A nanobody against an archaeal DUF7343 protein

The starting design was a 116-residue nanobody, modelled against the helix and strand residues of a DUF7343 domain-containing protein from Thermoprotei. Every structure here was computed, and each gain, loss or lack of change was an estimate, with nothing measured.

Target sequence: MQRLFLNFVAKGKGEIILEEAPLLDDKDKQILEVIRKFGGEVAQTIVVKYTGLPKSTISRKIRKLEKMGYIKVIRKGRINILKIVKEEE

Starting nanobody: QVQLQESGGGLVQAGGSLRLSCVASGRISSDSLTVWFRQAPGKERKFVAAIDGEYTQYAESVKGRFTISRDNAKNTVHLQMNSLKPEDTAVYYCHSVDDDTGRRYWGKGTQVTVSS

Computed backbone of the complex, before any changes:
């Protein structure tokens, strides 16, 4: 109950729409920090090696982060470039 | 235990060139990620260039001037720095992540100073 109230209060909304505001987990935050470490823009393949996380995990997290608006995926040839577009608050 | 050692830093006039080397004391796979970072006095460490297998990536501020390369026979990654500018002045660090073991290594850094 307190977790729902915290989400409810954190954005100043008076209604419970908590299931539509997914939280960032530790791996999401790790990926964002790595992109930031590389100047806010970095190849996805580098993120995979730098984090040591499985490719499938990185792929899922990247889709989530883009859908949430934290990053933009830019395709340059066969390489996906990840760019920070929203700072975590 | 693998260690990284940077070399090739020094004092150079603007417009000059330097070649940095990052040598691993033990075997690191040819698919390892190696990254050069640099840190100017009073500033945060910033990305310069990376090599991941044959893929290379550069910070925008160094594109066209710096070239990263790997010599697997010598366990060495090079950073060729041309057309140096005073804003390139920093301590340059190499960092490597061994793809086979996942182990991470840092060098101690090498100073690059570019005078006007």

Residues are numbered sequentially along each chain, without an antibody numbering scheme. The nanobody's Val35 and Phe47 lay against the target's Phe38, and its Phe37 against the target's Lys37. In CDR1, Leu33 rested on the target's Ile46, Lys49 and Tyr50, and Asp31 made a backbone hydrogen bond to that lysine. In CDR2, Asp52 formed a salt bridge with the same lysine, Tyr55 covered the target's Ala43, Ile46 and Ile79, and Gln57 hydrogen-bonded to a target strand. From CDR3, His95 and Arg104 met the target's Tyr50. Each round tested one substitution on the running best, initially this design.

Round 1. The substitution was leucine 33 to phenylalanine, in CDR1, where the leucine sat against the target's Ile46, Lys49 and Tyr50. It was computed to be strongly unfavorable and was dropped. The variant could not be placed reliably on the target, so its contacts were unknown. A rigid ring may have been too large for the space the leucine filled.

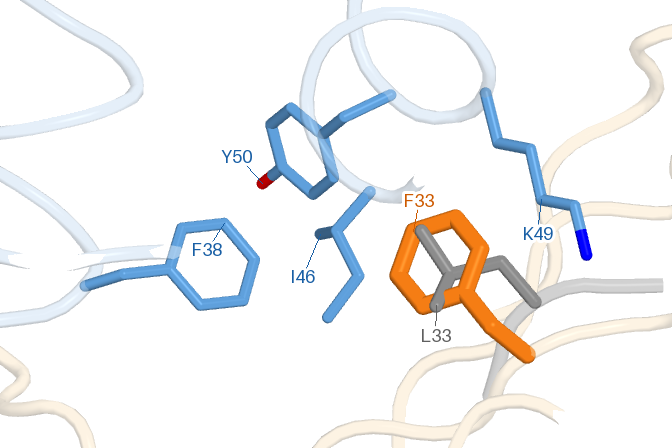
Leucine 33 to phenylalanine, with the old side chain in gray, the new one in orange and the target's Phe38, Ile46, Lys49 and Tyr50 in blue. Here and below, any dashes link polar atoms that lie close in one sampled model; the description keeps to bonds found in a majority of the models.

Round 2. Alanine 50 to leucine changed a CDR2 residue that only grazed the target's Phe38 and Ile46. This came out far ahead in the prediction and became the running best. Leu50 packed against both residues, probably filling a hydrophobic gap that a methyl group had left open. CDR3 also engaged the target's Tyr50 more closely: His95 gained a hydrogen bond to it, and Val97 and Arg104 settled against it.

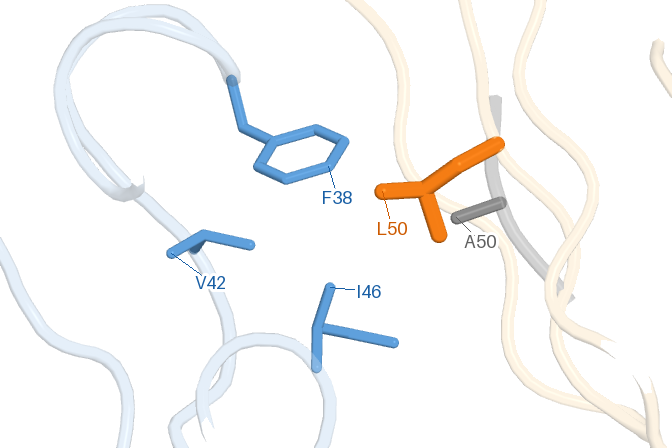
Alanine 50 to leucine, beside the target's Phe38, Val42 and Ile46.

Round 3. Leucine 50 to glycine removed the side chain lying on the target's Phe38 and Ile46. Affinity was expected to fall sharply, and Leu50 stayed. Glycine made no lasting contact, and the target's Tyr50 lost its hydrogen bond with His95 and its packing with Val97. New contacts, from the binder's Phe37 to the target's Tyr50 and from Asp52 to the target's Thr45, evidently did not compensate. Together with alanine, this suggested that the site needed hydrophobic bulk.

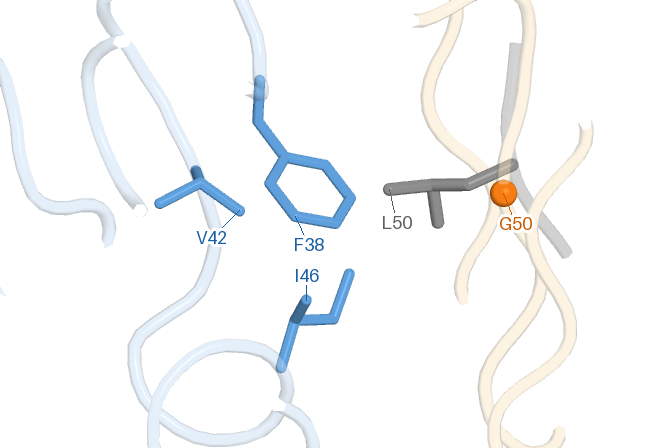
Leucine 50 to glycine, beside the target's Phe38, Val42 and Ile46.

Round 4. In CDR3, aspartate 99 to tyrosine replaced a residue that lay against the target's Lys49 and formed a salt bridge with it. The variant came out behind in the prediction and was set aside. Tyr99 still touched the lysine, but the salt bridge was gone, as were Asp31's backbone hydrogen bond and Asp52's packing there. The large ring may have disturbed the other residues gathered around that lysine.

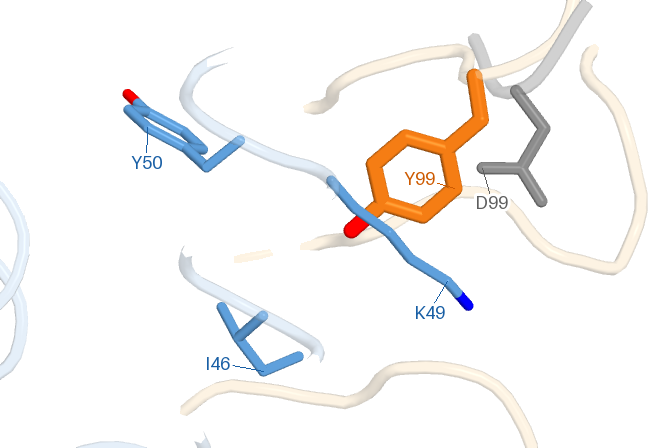
Aspartate 99 to tyrosine, with the target's Ile46, Lys49 and Tyr50.

Round 5. Aspartate 99 to serine altered the same salt-bridge partner of the target's Lys49. This was expected to enhance affinity, and Ser99 joined the running best. Its hydroxyl hydrogen-bonded to the lysine, so a charge was apparently unnecessary here, perhaps because Asp52 already supplied one. The contacts alone did not explain why serine surpassed aspartate.

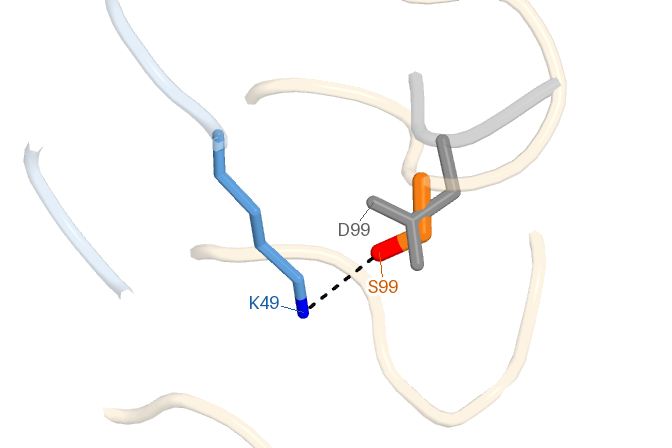
Aspartate 99 to serine, next to the target's Lys49.

Round 6. Glutamine 57 to tyrosine changed a CDR2 residue that hydrogen-bonded to the backbone of the target's Glu41 and leaned on its Val42. The substitution was computed to be highly unfavorable, and glutamine was retained. No dependable binding arrangement emerged for the variant. A slim amide suits the exposed backbone of a strand, and a bulky ring probably could not take its place.

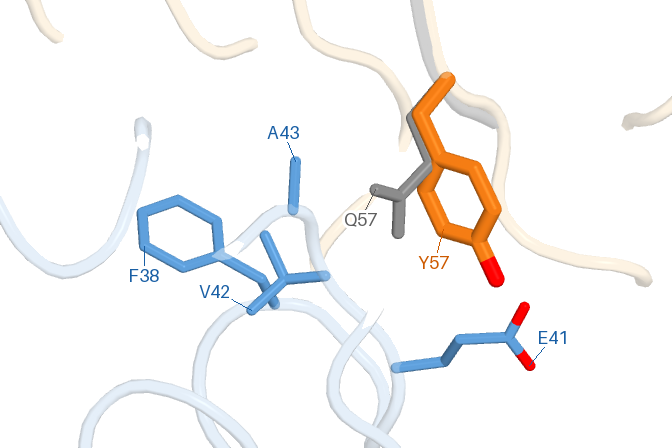
Glutamine 57 to tyrosine, with the variant overlaid on the earlier design's pose near the target's Phe38, Glu41, Val42 and Ala43.

Round 7. Arginine 104 to lysine, in CDR3, exchanged a residue that packed against the target's Tyr50 and hydrogen-bonded to its backbone. Lysine came out ahead in the prediction and was carried forward. It kept the same interactions and the positive charge, so the contacts gave no clear reason for the gain. Its narrower tip may simply have fitted more easily.

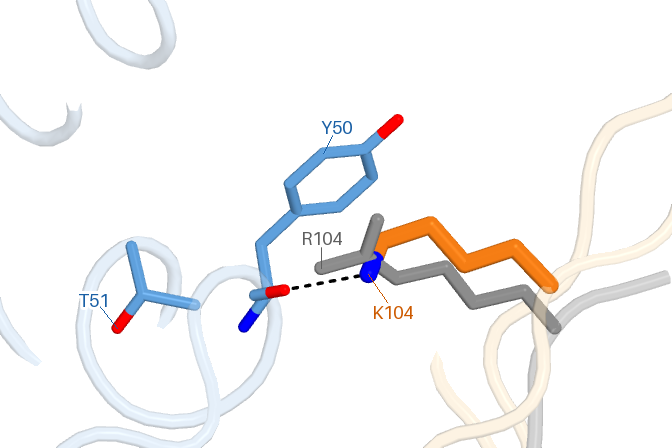
Arginine 104 to lysine, by the target's Tyr50 and Thr51.

Round 8. Next came arginine 103 to asparagine, at a CDR3 position with no persistent contact with the target. Predicted affinity was about the same, and the running best kept arginine. Asparagine also stayed clear of the target, which probably explained why losing the charge mattered so little.

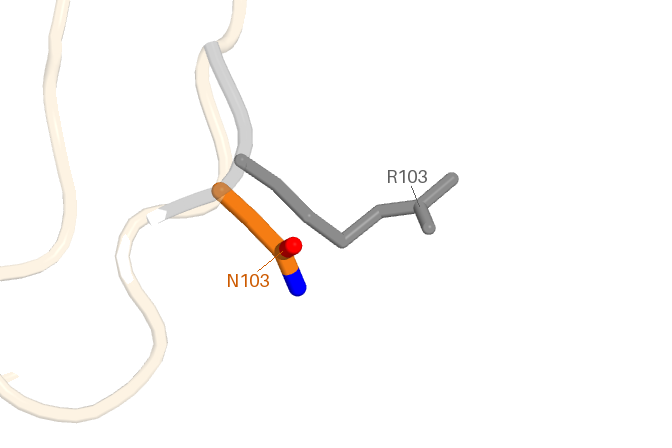
Arginine 103 to asparagine, with no target residue near enough to be drawn.

Round 9. Glutamate 54 to glycine removed a CDR2 side chain that had no regular partner on the target. The change was computed to be neutral and was not adopted. Glycine found no partner either, and the loop apparently tolerated the extra flexibility.

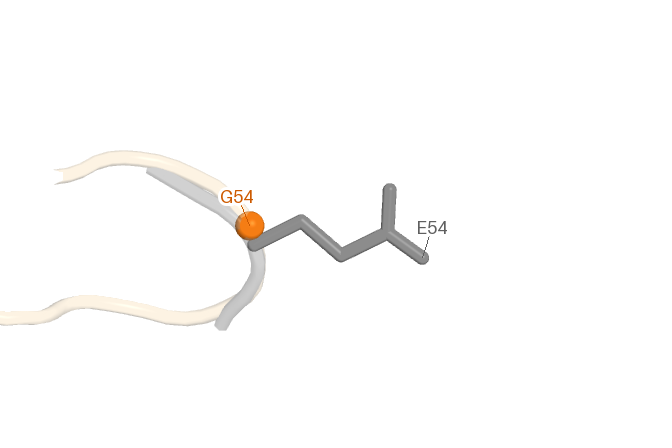
Glutamate 54 to glycine, too far from the target for any of its residues to appear.

Round 10. Histidine 95 to tyrosine replaced the CDR3 ring that both packed on the target's Tyr50 and hydrogen-bonded to it. This was expected to reduce affinity, so His95 remained. The new ring kept the packing without the hydrogen bond, while Val97 and Lys104 stopped packing there. The binder's Phe37 traded the target's Phe38 for Tyr50, and Gln57 gained a hydrogen bond to the backbone of that Phe38. The larger ring seemed to have rearranged a well-fitted cluster.

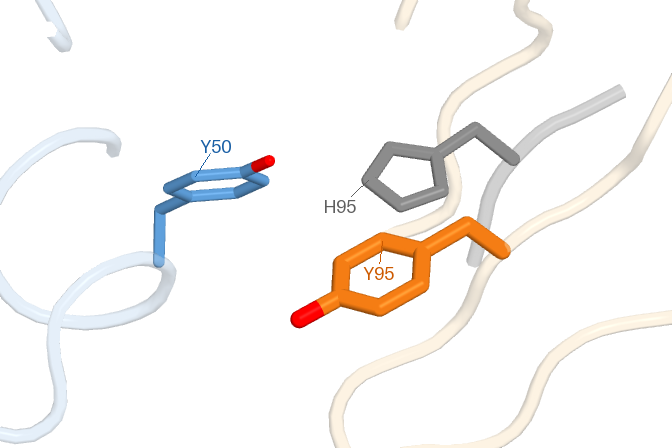
Histidine 95 to tyrosine, facing the target's Tyr50.

Round 11. Histidine 95 to isoleucine put a branched hydrocarbon in place of that same partner of the target's Tyr50. It came out behind in the prediction and was discarded. Ile95 made no sustained contact, and the binder's Phe37 again left the target's Phe38. Neither replacement had preserved the hydrogen bond, suggesting that histidine's value lay in offering one from a compact ring.

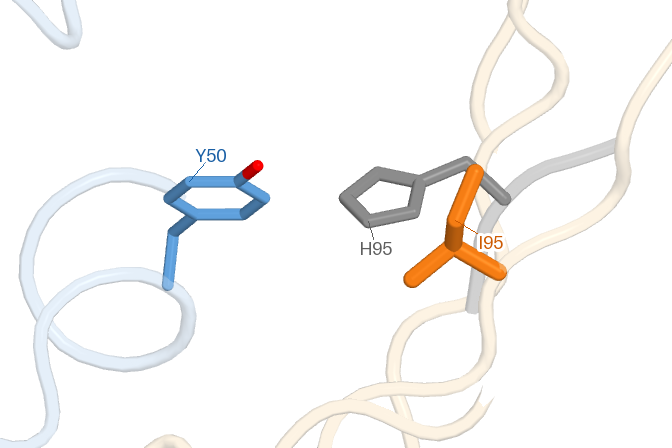
Histidine 95 to isoleucine, facing the target's Tyr50.

Round 12. Lysine 104 to aspartate reversed the charge of a residue that lay along the target's Tyr50 and hydrogen-bonded to its backbone. A large drop in affinity was expected, and lysine was kept. Asp104 lost its hold on the target, and the contact between the binder's Phe37 and the target's Phe38 disappeared. Aspartate was probably too short to reach, and a carboxylate cannot donate a hydrogen bond to a backbone carbonyl.

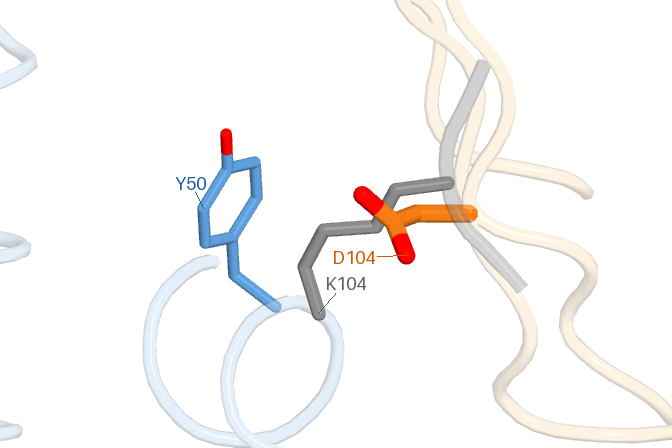
Lysine 104 to aspartate, near the target's Tyr50.

Round 13. Serine 99 to glutamate replaced the hydroxyl that hydrogen-bonded to the target's Lys49. The prediction put the two designs about level, and Ser99 stayed. Glu99 formed a salt bridge with the lysine, while the binder's Phe37 came away from the target's Phe38. Adding a charge thus brought no evident advantage over serine.

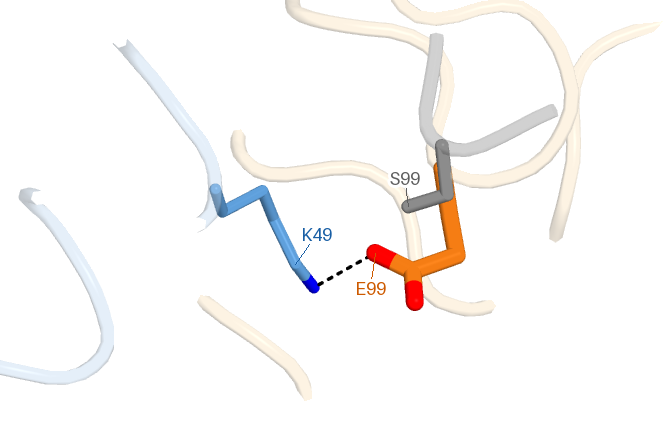
Serine 99 to glutamate, next to the target's Lys49.

Round 14. Aspartate 52 to asparagine neutralized a CDR2 residue that packed on the target's Ile46 and Lys49 and formed a salt bridge with the latter. Affinity was expected to change little, and the running best stood. Asn52 kept the packing and hydrogen-bonded to the lysine, although the binder's Leu33 and Phe37 lost touch with the target's Tyr50 and Phe38, respectively. A polar group of the same shape seemed sufficient.

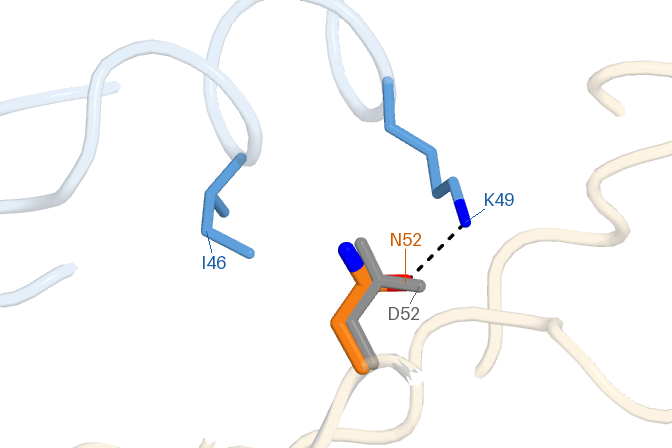
Aspartate 52 to asparagine, with the target's Ile46 and Lys49.

Round 15. Lysine 104 to glutamine offered an amide in place of the amine-tipped chain that packed on the target's Tyr50 and bonded to its backbone. This was computed to be unfavorable and was not kept. Gln104 preserved the hydrogen bond but not the packing, and the binder's Phe37 lost the target's Phe38. Across the residues tried here, length and positive charge both appeared useful, though their effects could not be separated.

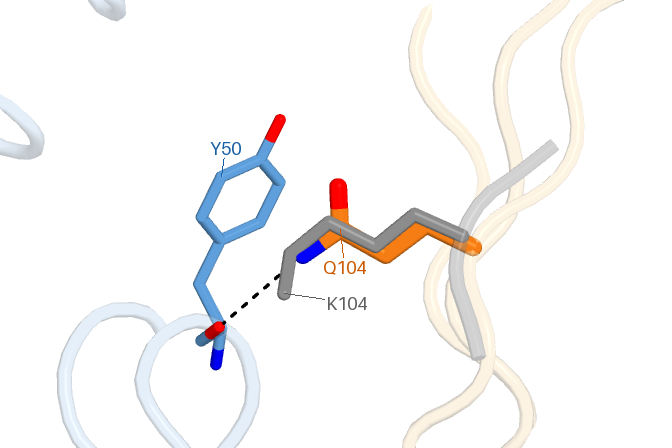
Lysine 104 to glutamine, near the target's Tyr50.

Round 16. Serine 99 to threonine added a methyl group to a hydrogen-bond partner of the target's Lys49. The variant came out roughly even in the prediction, so serine remained. Thr99 only brushed the lysine, which suggested that the hydrogen bond from this position was itself dispensable.

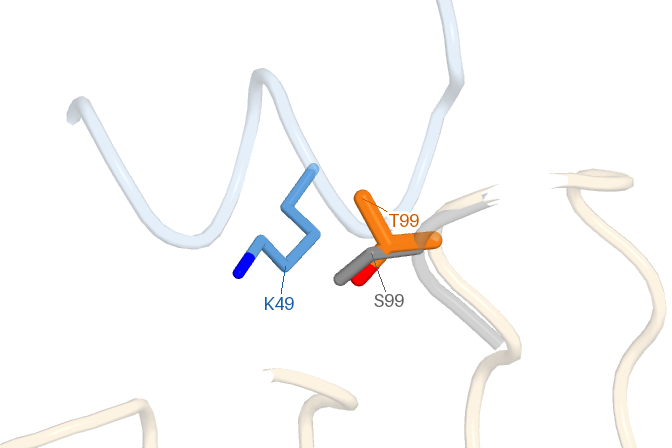
Serine 99 to threonine, next to the target's Lys49.

Round 17. Aspartate 52 to isoleucine made a hydrophobic residue of one that touched the target's Ile46 and paired with the charge of its Lys49. The substitution was expected to reduce affinity, and Asp52 was retained. Ile52 packed on the lysine alone, with no polar bond. That lysine also lost its contacts with Asp31 and Leu33, and the binder's Phe37 parted from the target's Phe38. Since asparagine had been tolerated, the loss of polarity or the branched shape was a likelier cause than the loss of charge.

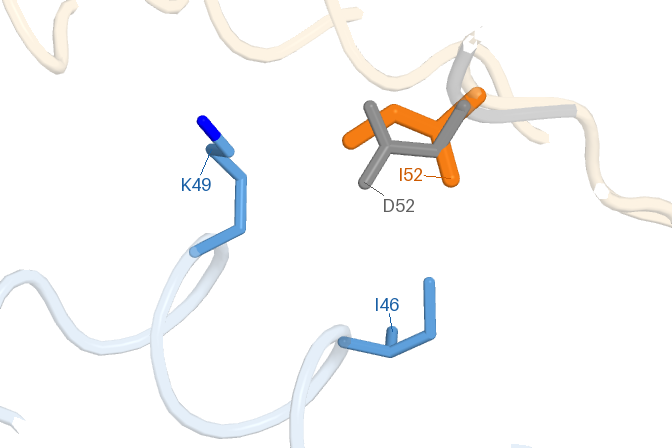
Aspartate 52 to isoleucine, with the target's Ile46 and Lys49.

Round 18. Aspartate 31 to glutamate lengthened a CDR1 residue that made a backbone hydrogen bond to the target's Lys49. The computed effect was negligible, and aspartate stayed. Glu31 kept the bond, as seemed reasonable for an interaction made through the main chain. The binder's Phe37 again lost the target's Phe38, but that had happened in neutral and unfavorable variants alike and probably explained little.

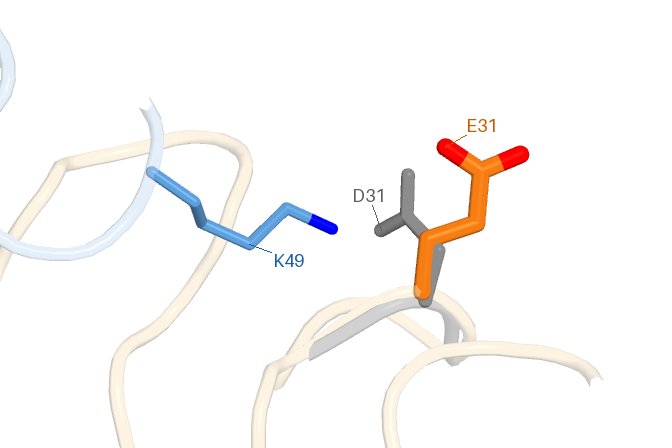
Aspartate 31 to glutamate, beside the target's Lys49.

The best design overall was the one reached in round 7, carrying alanine 50 to leucine, aspartate 99 to serine and arginine 104 to lysine. It came out far ahead of the start in the prediction, and its interface was modelled with confidence.

Final nanobody: QVQLQESGGGLVQAGGSLRLSCVASGRISSDSLTVWFRQAPGKERKFVALIDGEYTQYAESVKGRFTISRDNAKNTVHLQMNSLKPEDTAVYYCHSVDSDTGRKYWGKGTQVTVSS

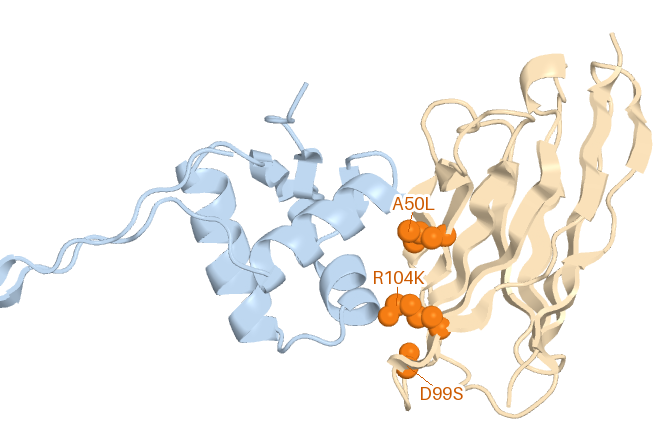
The whole final complex, with the target in pale blue, the nanobody in pale orange and the side chains that differ from the start as orange spheres.

The predictions favored a binder that covered the target's Phe38 and Ile46 with well-fitted hydrophobic side chains. Leucine at position 50 gave the largest computed gain, whereas alanine and glycine seemed too small. Leu33 was much preferred to phenylalanine, and Gln57, against the target's strand, to tyrosine. The binder's Val35, Phe37, Phe47, Tyr55 and Val97 completed the packing but were never varied.

Around the target's Lys49, the predictions favored polar partners without requiring a salt bridge: aspartate or asparagine at binder position 52, and serine, threonine or glutamate at 99. At the target's Tyr50, they favored histidine at 95 and a long, positive side chain at 104, ideally lysine. The substitutions tried at 31, 54 and 103 made little computed difference. The choices to avoid, by these estimates, were larger aromatic side chains at 33, 57, 95 and 99, isoleucine at 52 or 95, an empty space at 50, and a shorter side chain at 104, above all an acidic one.